Side-chain changes in a nanobody designed against a Streptomyces DUF5753 domain-containing protein

Target sequence: MEYLESKYTDHFAAVAELEQQATLIQQFALTLIPGVFQTEAYARALFRAYRPNHTAEELDEAVVIRTKRSRILDGPMKPVVWTLLDESVLRRRVGGSQVMAEQLGRVADLAEAGRLRLHVLPYEVGAHALQQSLLTLMSFEDSAPVAYAEGFLTGNLMDDPALVTASQTAYALALSDALSREDSLALVRAAAEEHAHGQQ

Starting nanobody, numbered sequentially like the target: QVQLQESGGGLVQAGGSLRLSCAASGSIPKNGIYTWYRQAPGKQREWVATMFSYGRKLYASSVEGRFTLSRDNAKNTVYLQMNSLKPEDTAVYYCNLNGSGEQYWGQGTQVTVSS

Predicted complex (target, then binder):
Amino acid sequence: MEYLESKYTDHFAAVAELEQQATLIQQFALTLIPGVFQTEAYARALFRAYRPNHTAEELDEAVVIRTKRSRILDGPMKPVVWTLLDESVLRRRVGGSQVMAEQLGRVADLAEAGRLRLHVLPYEVGAHALQQSLLTLMSFEDSAPVAYAEGFLTGNLMDDPALVTASQTAYALALSDALSREDSLALVRAAAEEHAHGQQ
Amino acid sequence: QVQLQESGGGLVQAGGSLRLSCAASGSIPKNGIYTWYRQAPGKQREWVATMFSYGRKLYASSVEGRFTLSRDNAKNTVYLQMNSLKPEDTAVYYCNLNGSGEQYWGQGTQVTVSS
């Protein structure tokens, strides 16, 4: 759940369980760093934007919940994760320049260490097949793949073969327009440096 | 255009069993995902179990080993067999169907487990 607490999208726990069982996760993010890669500071900035009148305790609790989700990356039986980011994810200063620099540094470090396969859709592509959606594809060793589409206050799990195939096709089309792994990593590191060195 | 009707709730003593039913009618999607949720008074809605269209079943850790999903395709009904019930299982249980990009909810059925 990248946007809100599970009370507004009733599939959060089921999706978290699916992610732990997946052998391959393919994500597309349009505006925000995917939750599994978020730093505490980035997650804190997001929660403040959604809940401006929160208590300090509510904020700390929300951050702990988000941090626990990222632990799928730490286990010995971890899925292969592909992450496709729109360039806009790199540019929005969630939490300000220092928070963004740290956040993008984390993504770049994970990509360089092989913990995720990173691709960026640069602005020069223009429109692409995933422009209007957030999408997660989950593949399993012993069962049919599942797609999850997320929006404001809603989330839809899909295992209908026609919907899963349409989602896979859209992901492949978008990926075919993306930068290579090397160029994507370089762009993310350059964006982190720009944030760190005061491109305010 | 899809209606869900839960049934099978009731009062039961701790250690007992109940079977909940979620009967679907109307324009039922061919490949639907059925999910059971529960909500106790004053608490957040909690995920219980999910039945995928290809037979995969997932359970929350709090119910795994005690609750079992099954279905009867001829009746368009998904069942939740609840064994070894505990007072903390007391809640309104809701059925959700997610199919073809749409979500449908039942009205809920009350389960009360006395100590």

All structures and effects on binding described here are computed, not measured.

Applied to the starting design, which is the first incumbent, changing Phe52 and Ser53 in CDR2 to Lys is predicted to disfavor binding strongly. Phe52 lies against target Leu18, Val146 and Asp159, while Ser53 hydrogen-bonds to Asp159. The mutant has no reliable pose, but long, charged side chains plausibly suit neither the nonpolar patch nor the short-range bonding.

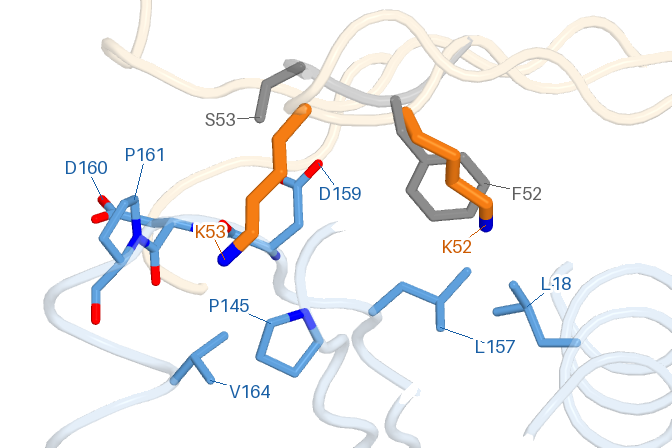
Phe52 and Ser53 to Lys, overlaid on the earlier pose near target Leu18, Leu157 and Asp159, with old side chains gray, new ones orange and target residues blue. Each close-up shows one of several predicted models, with close polar atoms joined by dashes; the text goes by what most predictions agree on, which may be fewer bonds.

The Asn98 to Val mutant, in CDR3, has lower predicted affinity. Asn98 hydrogen-bonds to target His11, which a valine side chain cannot do. That loss may matter, although the mutant's placement is uncertain.

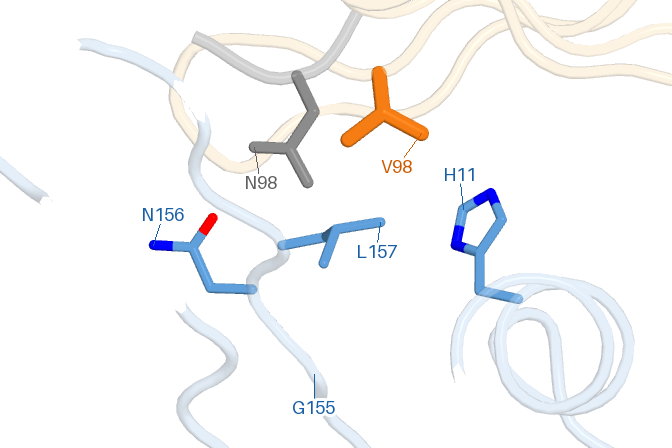
Asn98 to Val beside target His11, Asn156 and Leu157.

Engineered into CDR2, Leu58 to Phe loosens modelled binding. Leu58 rests against Glu17 and Leu18 on a target helix. No dependable pose emerges, so it is only an inference that the ring fits poorly there.

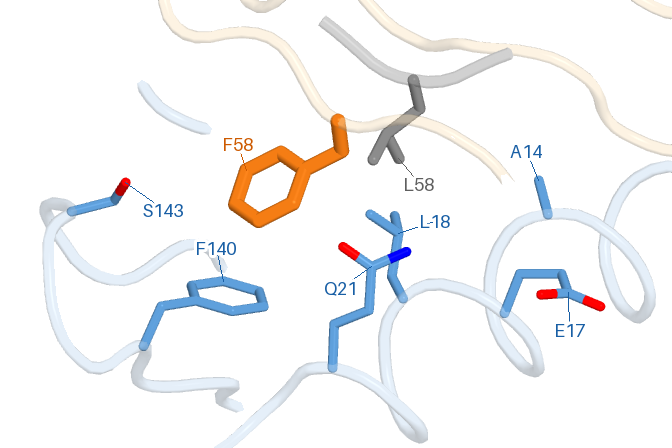
Leu58 to Phe beside target Glu17, Leu18 and Gln21.

Combining Ile33 to Met in CDR1 with Phe52 to Tyr is predicted to disfavor binding strongly. Ile33 covers target Leu157, Met158 and Asp159. Methionine is more flexible, and tyrosine brings a hydroxyl toward a largely nonpolar patch, but the mutant cannot be placed reliably and neither change can be singled out.

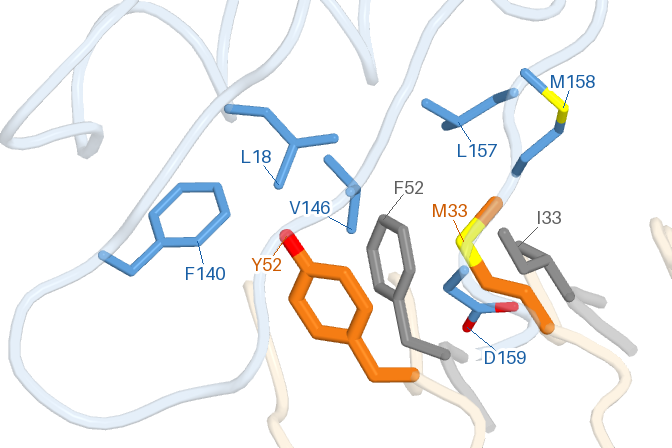
Ile33 to Met and Phe52 to Tyr near target Leu18, Val146 and Leu157.

The mutant with Thr50 to Ile in CDR2 and Asn98 to Asp has reduced predicted affinity. Either residue at 50 only grazes target Ala14. Asp98 lacks the hydrogen bond to target His11, and binder Gln103 loses its bond to the target's Gly155 backbone. New bonds form to target Asp159 and Asp160, apparently without compensating. As with valine, the missing amide at 98 is a plausible cause.

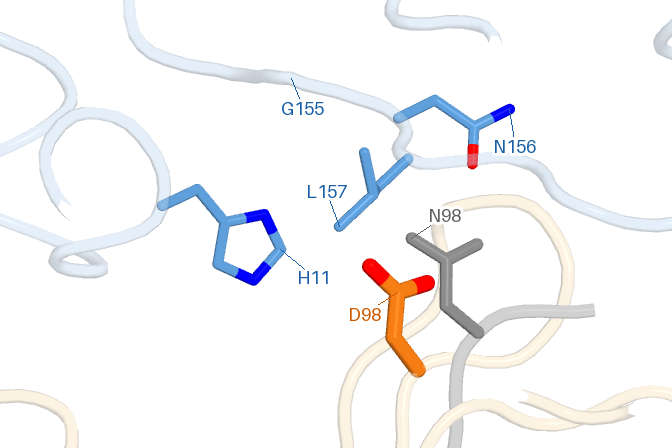
Asn98 to Asp near target His11, Gly155 and Asn156.

Introducing Asn31 to Ser in CDR1 and Arg56 to Lys in CDR2 tightens modelled binding. Ser31 keeps the contact with target Asp160. Lys56 retains arginine's hydrogen bond to target Gln21 and contact with Phe140, trades the bond to Ser143 for simple contact, and reaches Leu18. Its slimmer chain may fit better, though Ser31 could also contribute. This mutant becomes the incumbent.

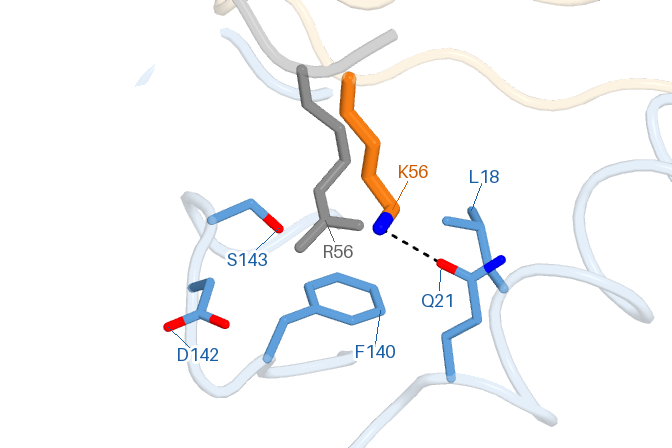
Arg56 to Lys among target Leu18, Gln21, Phe140 and Ser143.

Applied to the new incumbent, Tyr54 to Phe in CDR2 is predicted to favor binding. Tyrosine touches target Ala144 and Pro161, whereas phenylalanine lies against Ser143, Ala144, Val146 and Asp159. Removing a hydroxyl with no evident partner probably lets the ring settle more comfortably. Phe54 is carried forward.

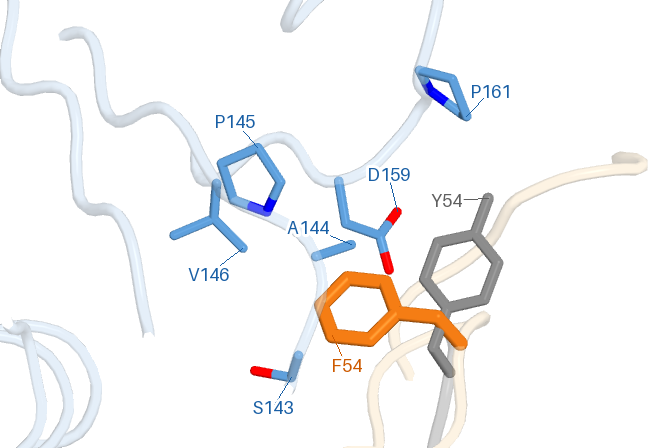
Tyr54 to Phe near target Ala144, Val146, Asp159 and Pro161.

The mutant with Ile33 to Tyr and Lys56 to Leu has much lower predicted affinity. Tyr33 adds hydrogen bonds to target His11 and the Leu157 backbone, but binder Asn98 loses the bond it makes to that backbone in the incumbent. Leu56 keeps only target Phe140, giving up Leu18 and Gln21. New hydrogen bonds need not help when existing interactions disappear.

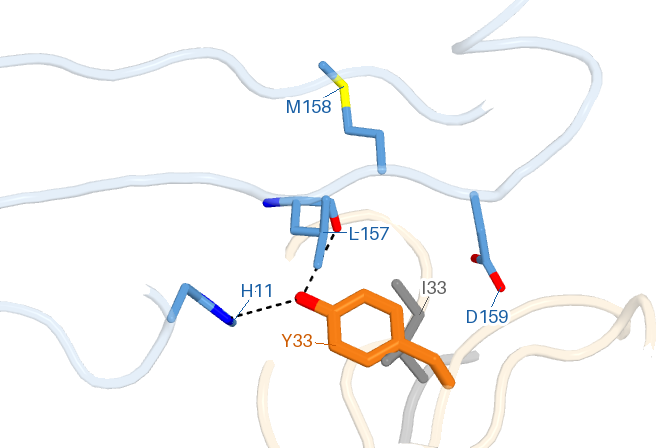
Ile33 to Tyr beside target His11, Leu157 and Asp159.

Together, Phe52 to Ile and Ser100 to Ile in CDR3 greatly loosen modelled binding. Ile100 makes firmer contact with target Leu163 than serine does. Ile52, however, misses target Leu157, which the ring reaches, and binder Phe54 loses target Ala144, Val146 and Asp159. Branching near the backbone at 52 may disturb the packing of CDR2.

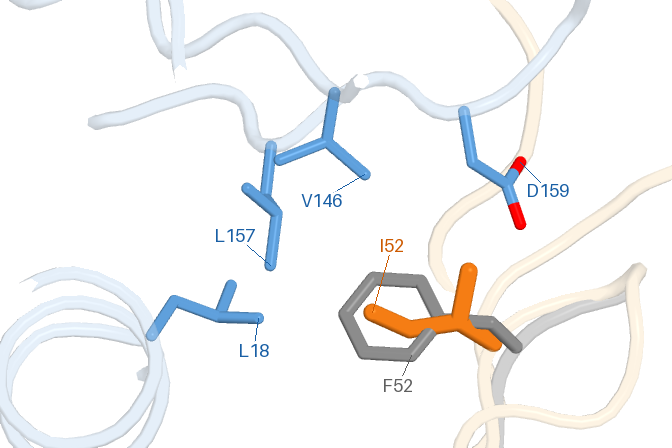
Phe52 to Ile near target Leu18, Val146 and Leu157.

Pairing Ser31 to Thr with Thr50 to Trp is predicted to disfavor binding strongly. Thr31 only brushes target Asp160, while Trp50 gains contact with Ala14, Leu18 and Leu157. Meanwhile, binder Tyr37 loses its hydrogen bond to the target's Asp10 backbone, and binder Trp47 and Leu58 lose target Ala13 and Glu17, respectively. The bulky indole may wedge the nanobody away from the helix.

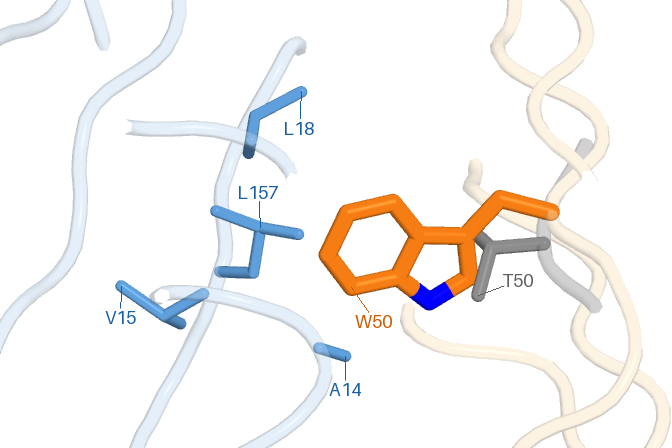
Thr50 to Trp beside target Ala14, Leu18 and Leu157.

The mutant with Ser31 to Glu and Phe52 to Val shows a large drop in predicted affinity. It has no trustworthy pose. Glutamate would put negative charge near target Asp160, and valine may be too short to span the patch around target Leu18 and Val146.

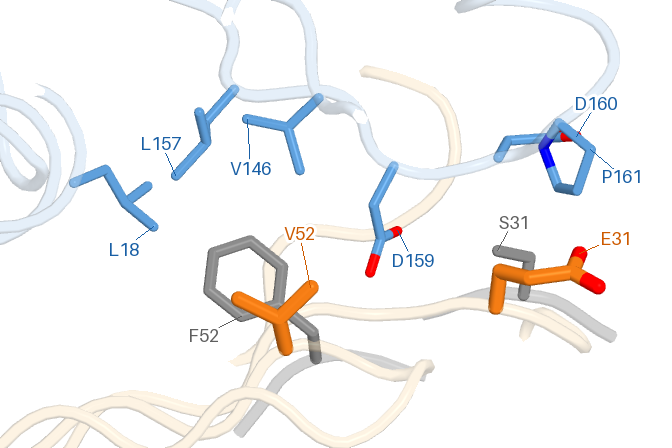
Ser31 to Glu and Phe52 to Val near target Leu18, Val146 and Asp160.

On its own, Leu58 to Ser greatly loosens modelled binding. Serine gains a hydrogen bond to target Gln21 but abandons leucine's contacts with Ala14, Glu17 and Leu18, and binder Phe52 and Phe54 also lose some packing. Taken with the Phe58 mutant, this suggests a need for a medium-sized aliphatic side chain.

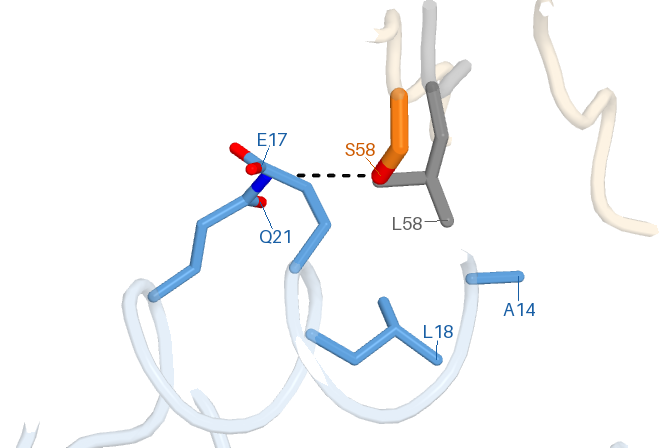
Leu58 to Ser near target Ala14, Glu17, Leu18 and Gln21.

Applied to the incumbent, Phe52 to Asn is predicted to disfavor binding strongly. A hydrogen bond to target Ser143 replaces the ring's contacts with Leu18, Val146, Leu157 and Asp159. Binder Lys56 gains a salt bridge to target Asp142, while binder Asn98 loses its bond to the target backbone. Polar gains seem a poor exchange for covering this hydrophobic patch.

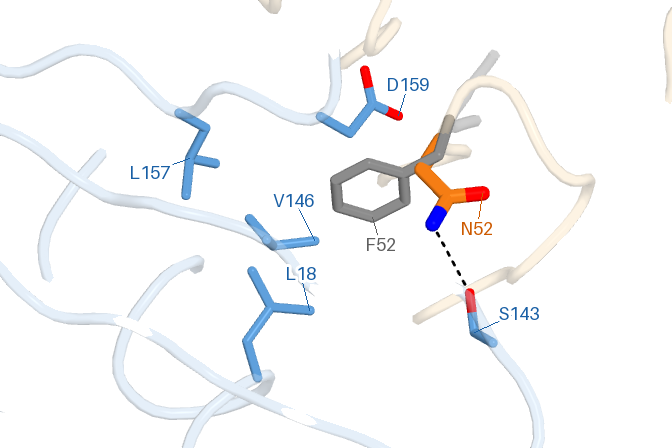
Phe52 to Asn among target Leu18, Ser143, Val146 and Leu157.

The mutant with Phe52 to Leu and Lys56 to Ser has far lower predicted affinity. Leu52 meets the same target residues as the ring, but only lightly. Ser56 hydrogen-bonds to target Ser143 and loses Leu18, Phe140 and Gln21. Like leucine at 56, serine lacks lysine's combination of a long hydrocarbon stem and a polar tip.

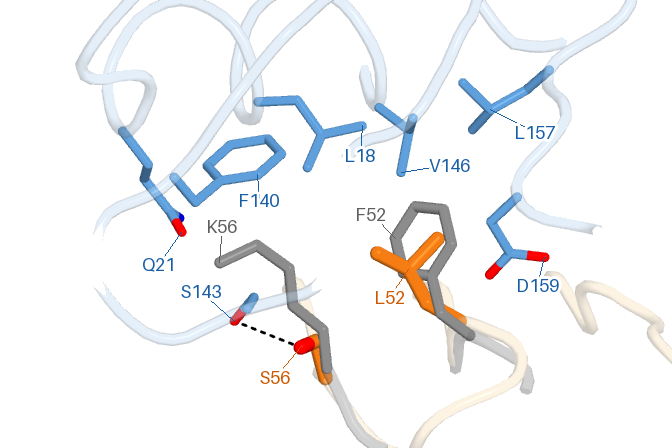
Phe52 to Leu and Lys56 to Ser near target Leu18, Gln21, Phe140 and Ser143.

Engineered into the incumbent, Phe52 to Leu with Gly101 to Pro in CDR3 tightens modelled binding. Leu52 again touches its patch lightly, Pro101 makes no lasting contact where glycine grazes target Asn156, and binder Phe54 shifts from target Val146 and Asp159 to Pro161. The contacts do not explain the gain, though proline may stiffen the loop. Since Leu52 is tolerated here, Ser56 becomes the likelier culprit in the preceding mutant. Leu52 and Pro101 join the incumbent.

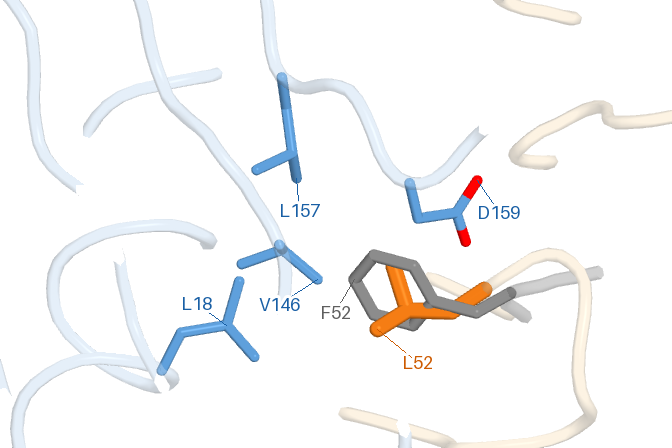
Phe52 to Leu near target Leu18, Val146, Leu157 and Asp159.

Adding Leu58 to Ile and Ser100 to Met is predicted to favor binding. Ile58 keeps target Glu17 and Leu18 and adds Ala14. Met100 lies along target Met158, Asp159 and Asp160, where serine offers only glancing contact nearby. Binder Ser31 also gains a hydrogen bond to target Asp160. The fuller packing may outweigh a new like-charge approach between binder Glu64 and target Glu17. Both changes are kept.

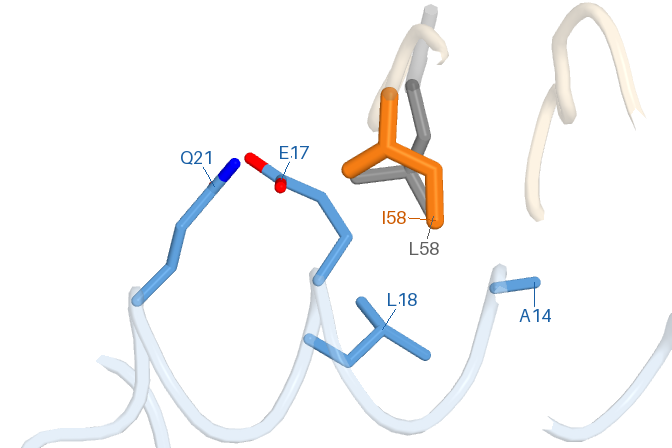
Leu58 to Ile beside target Ala14, Glu17 and Leu18.

The mutant with Ser31 to Trp and Ile58 to Leu has about the same predicted affinity as the incumbent. Trp31 exchanges the hydrogen bond to target Asp160 for contact with both Asp160 and Pro161, and Leu58 loses target Ala14. Both positions may have some latitude, or the effects may cancel. The incumbent stays.

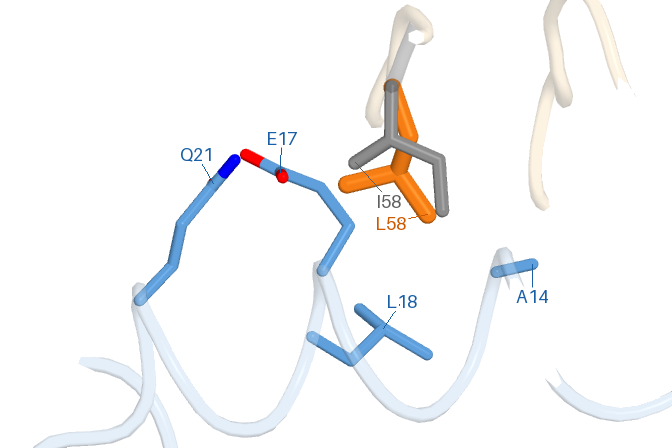
Ile58 to Leu beside target Ala14, Glu17 and Leu18.

Introducing Ile33 to Val and Leu52 to Asn greatly loosens modelled binding. No reliable pose results. Valine shortens the side chain that meets target Leu157 and Asp159, and asparagine again brings a polar group to the hydrophobic patch, consistent with its earlier effect alone.

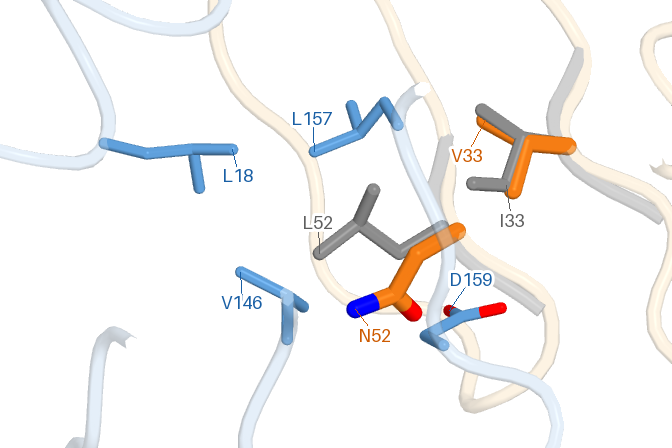
Ile33 to Val and Leu52 to Asn, overlaid on the earlier pose near target Leu18, Val146 and Leu157.

The best design overall carries Ser31, Leu52, Phe54, Lys56, Ile58, Met100 and Pro101. It has a confidently modelled interface and is predicted to bind far better than the starting nanobody.

Final sequence: QVQLQESGGGLVQAGGSLRLSCAASGSIPKSGIYTWYRQAPGKQREWVATMLSFGKKIYASSVEGRFTLSRDNAKNTVYLQMNSLKPEDTAVYYCNLNGMPEQYWGQGTQVTVSS

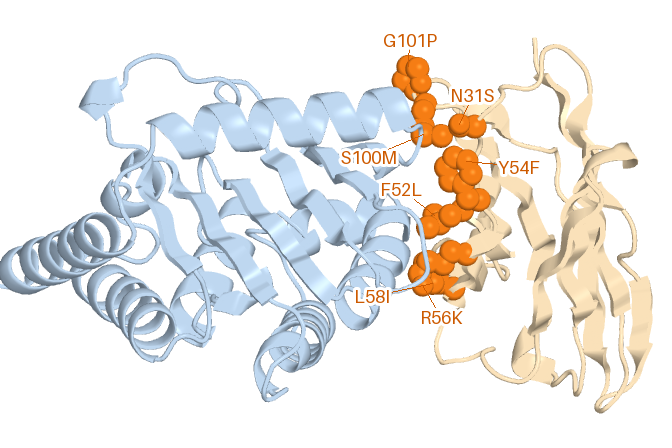
The final complex, with the target pale blue, the binder pale orange and side chains that differ from the start shown as orange spheres.

For this target, the predictions favor nonpolar cover of the helix bearing Ala13, Ala14, Glu17 and Leu18, supplied by binder Trp47 and by Ile or Leu at 58. Binder position 52 suits Phe or, alongside Pro101, Leu, facing target Leu18, Val146 and Leu157. Along the target's stretch from Leu157 to Pro161, they favor binder Ile33, Phe54 and Met100. Hydrogen bonds complete the interface, from binder Ser31 to target Asp160, Ser53 to Asp159, Asn98 to the Leu157 backbone, and Lys56 to Gln21, with the lysine stem against target Leu18 and Phe140.

The predictions argue against Asn at binder position 52, Ser or Phe at 58, and Val at 98. With less certainty, because the changes come in pairs, they also discourage replacing Ile33, shortening Lys56, putting great bulk at 50, and placing charged or beta-branched residues at 52. Above all, they disfavor giving up hydrophobic packing to gain a hydrogen bond.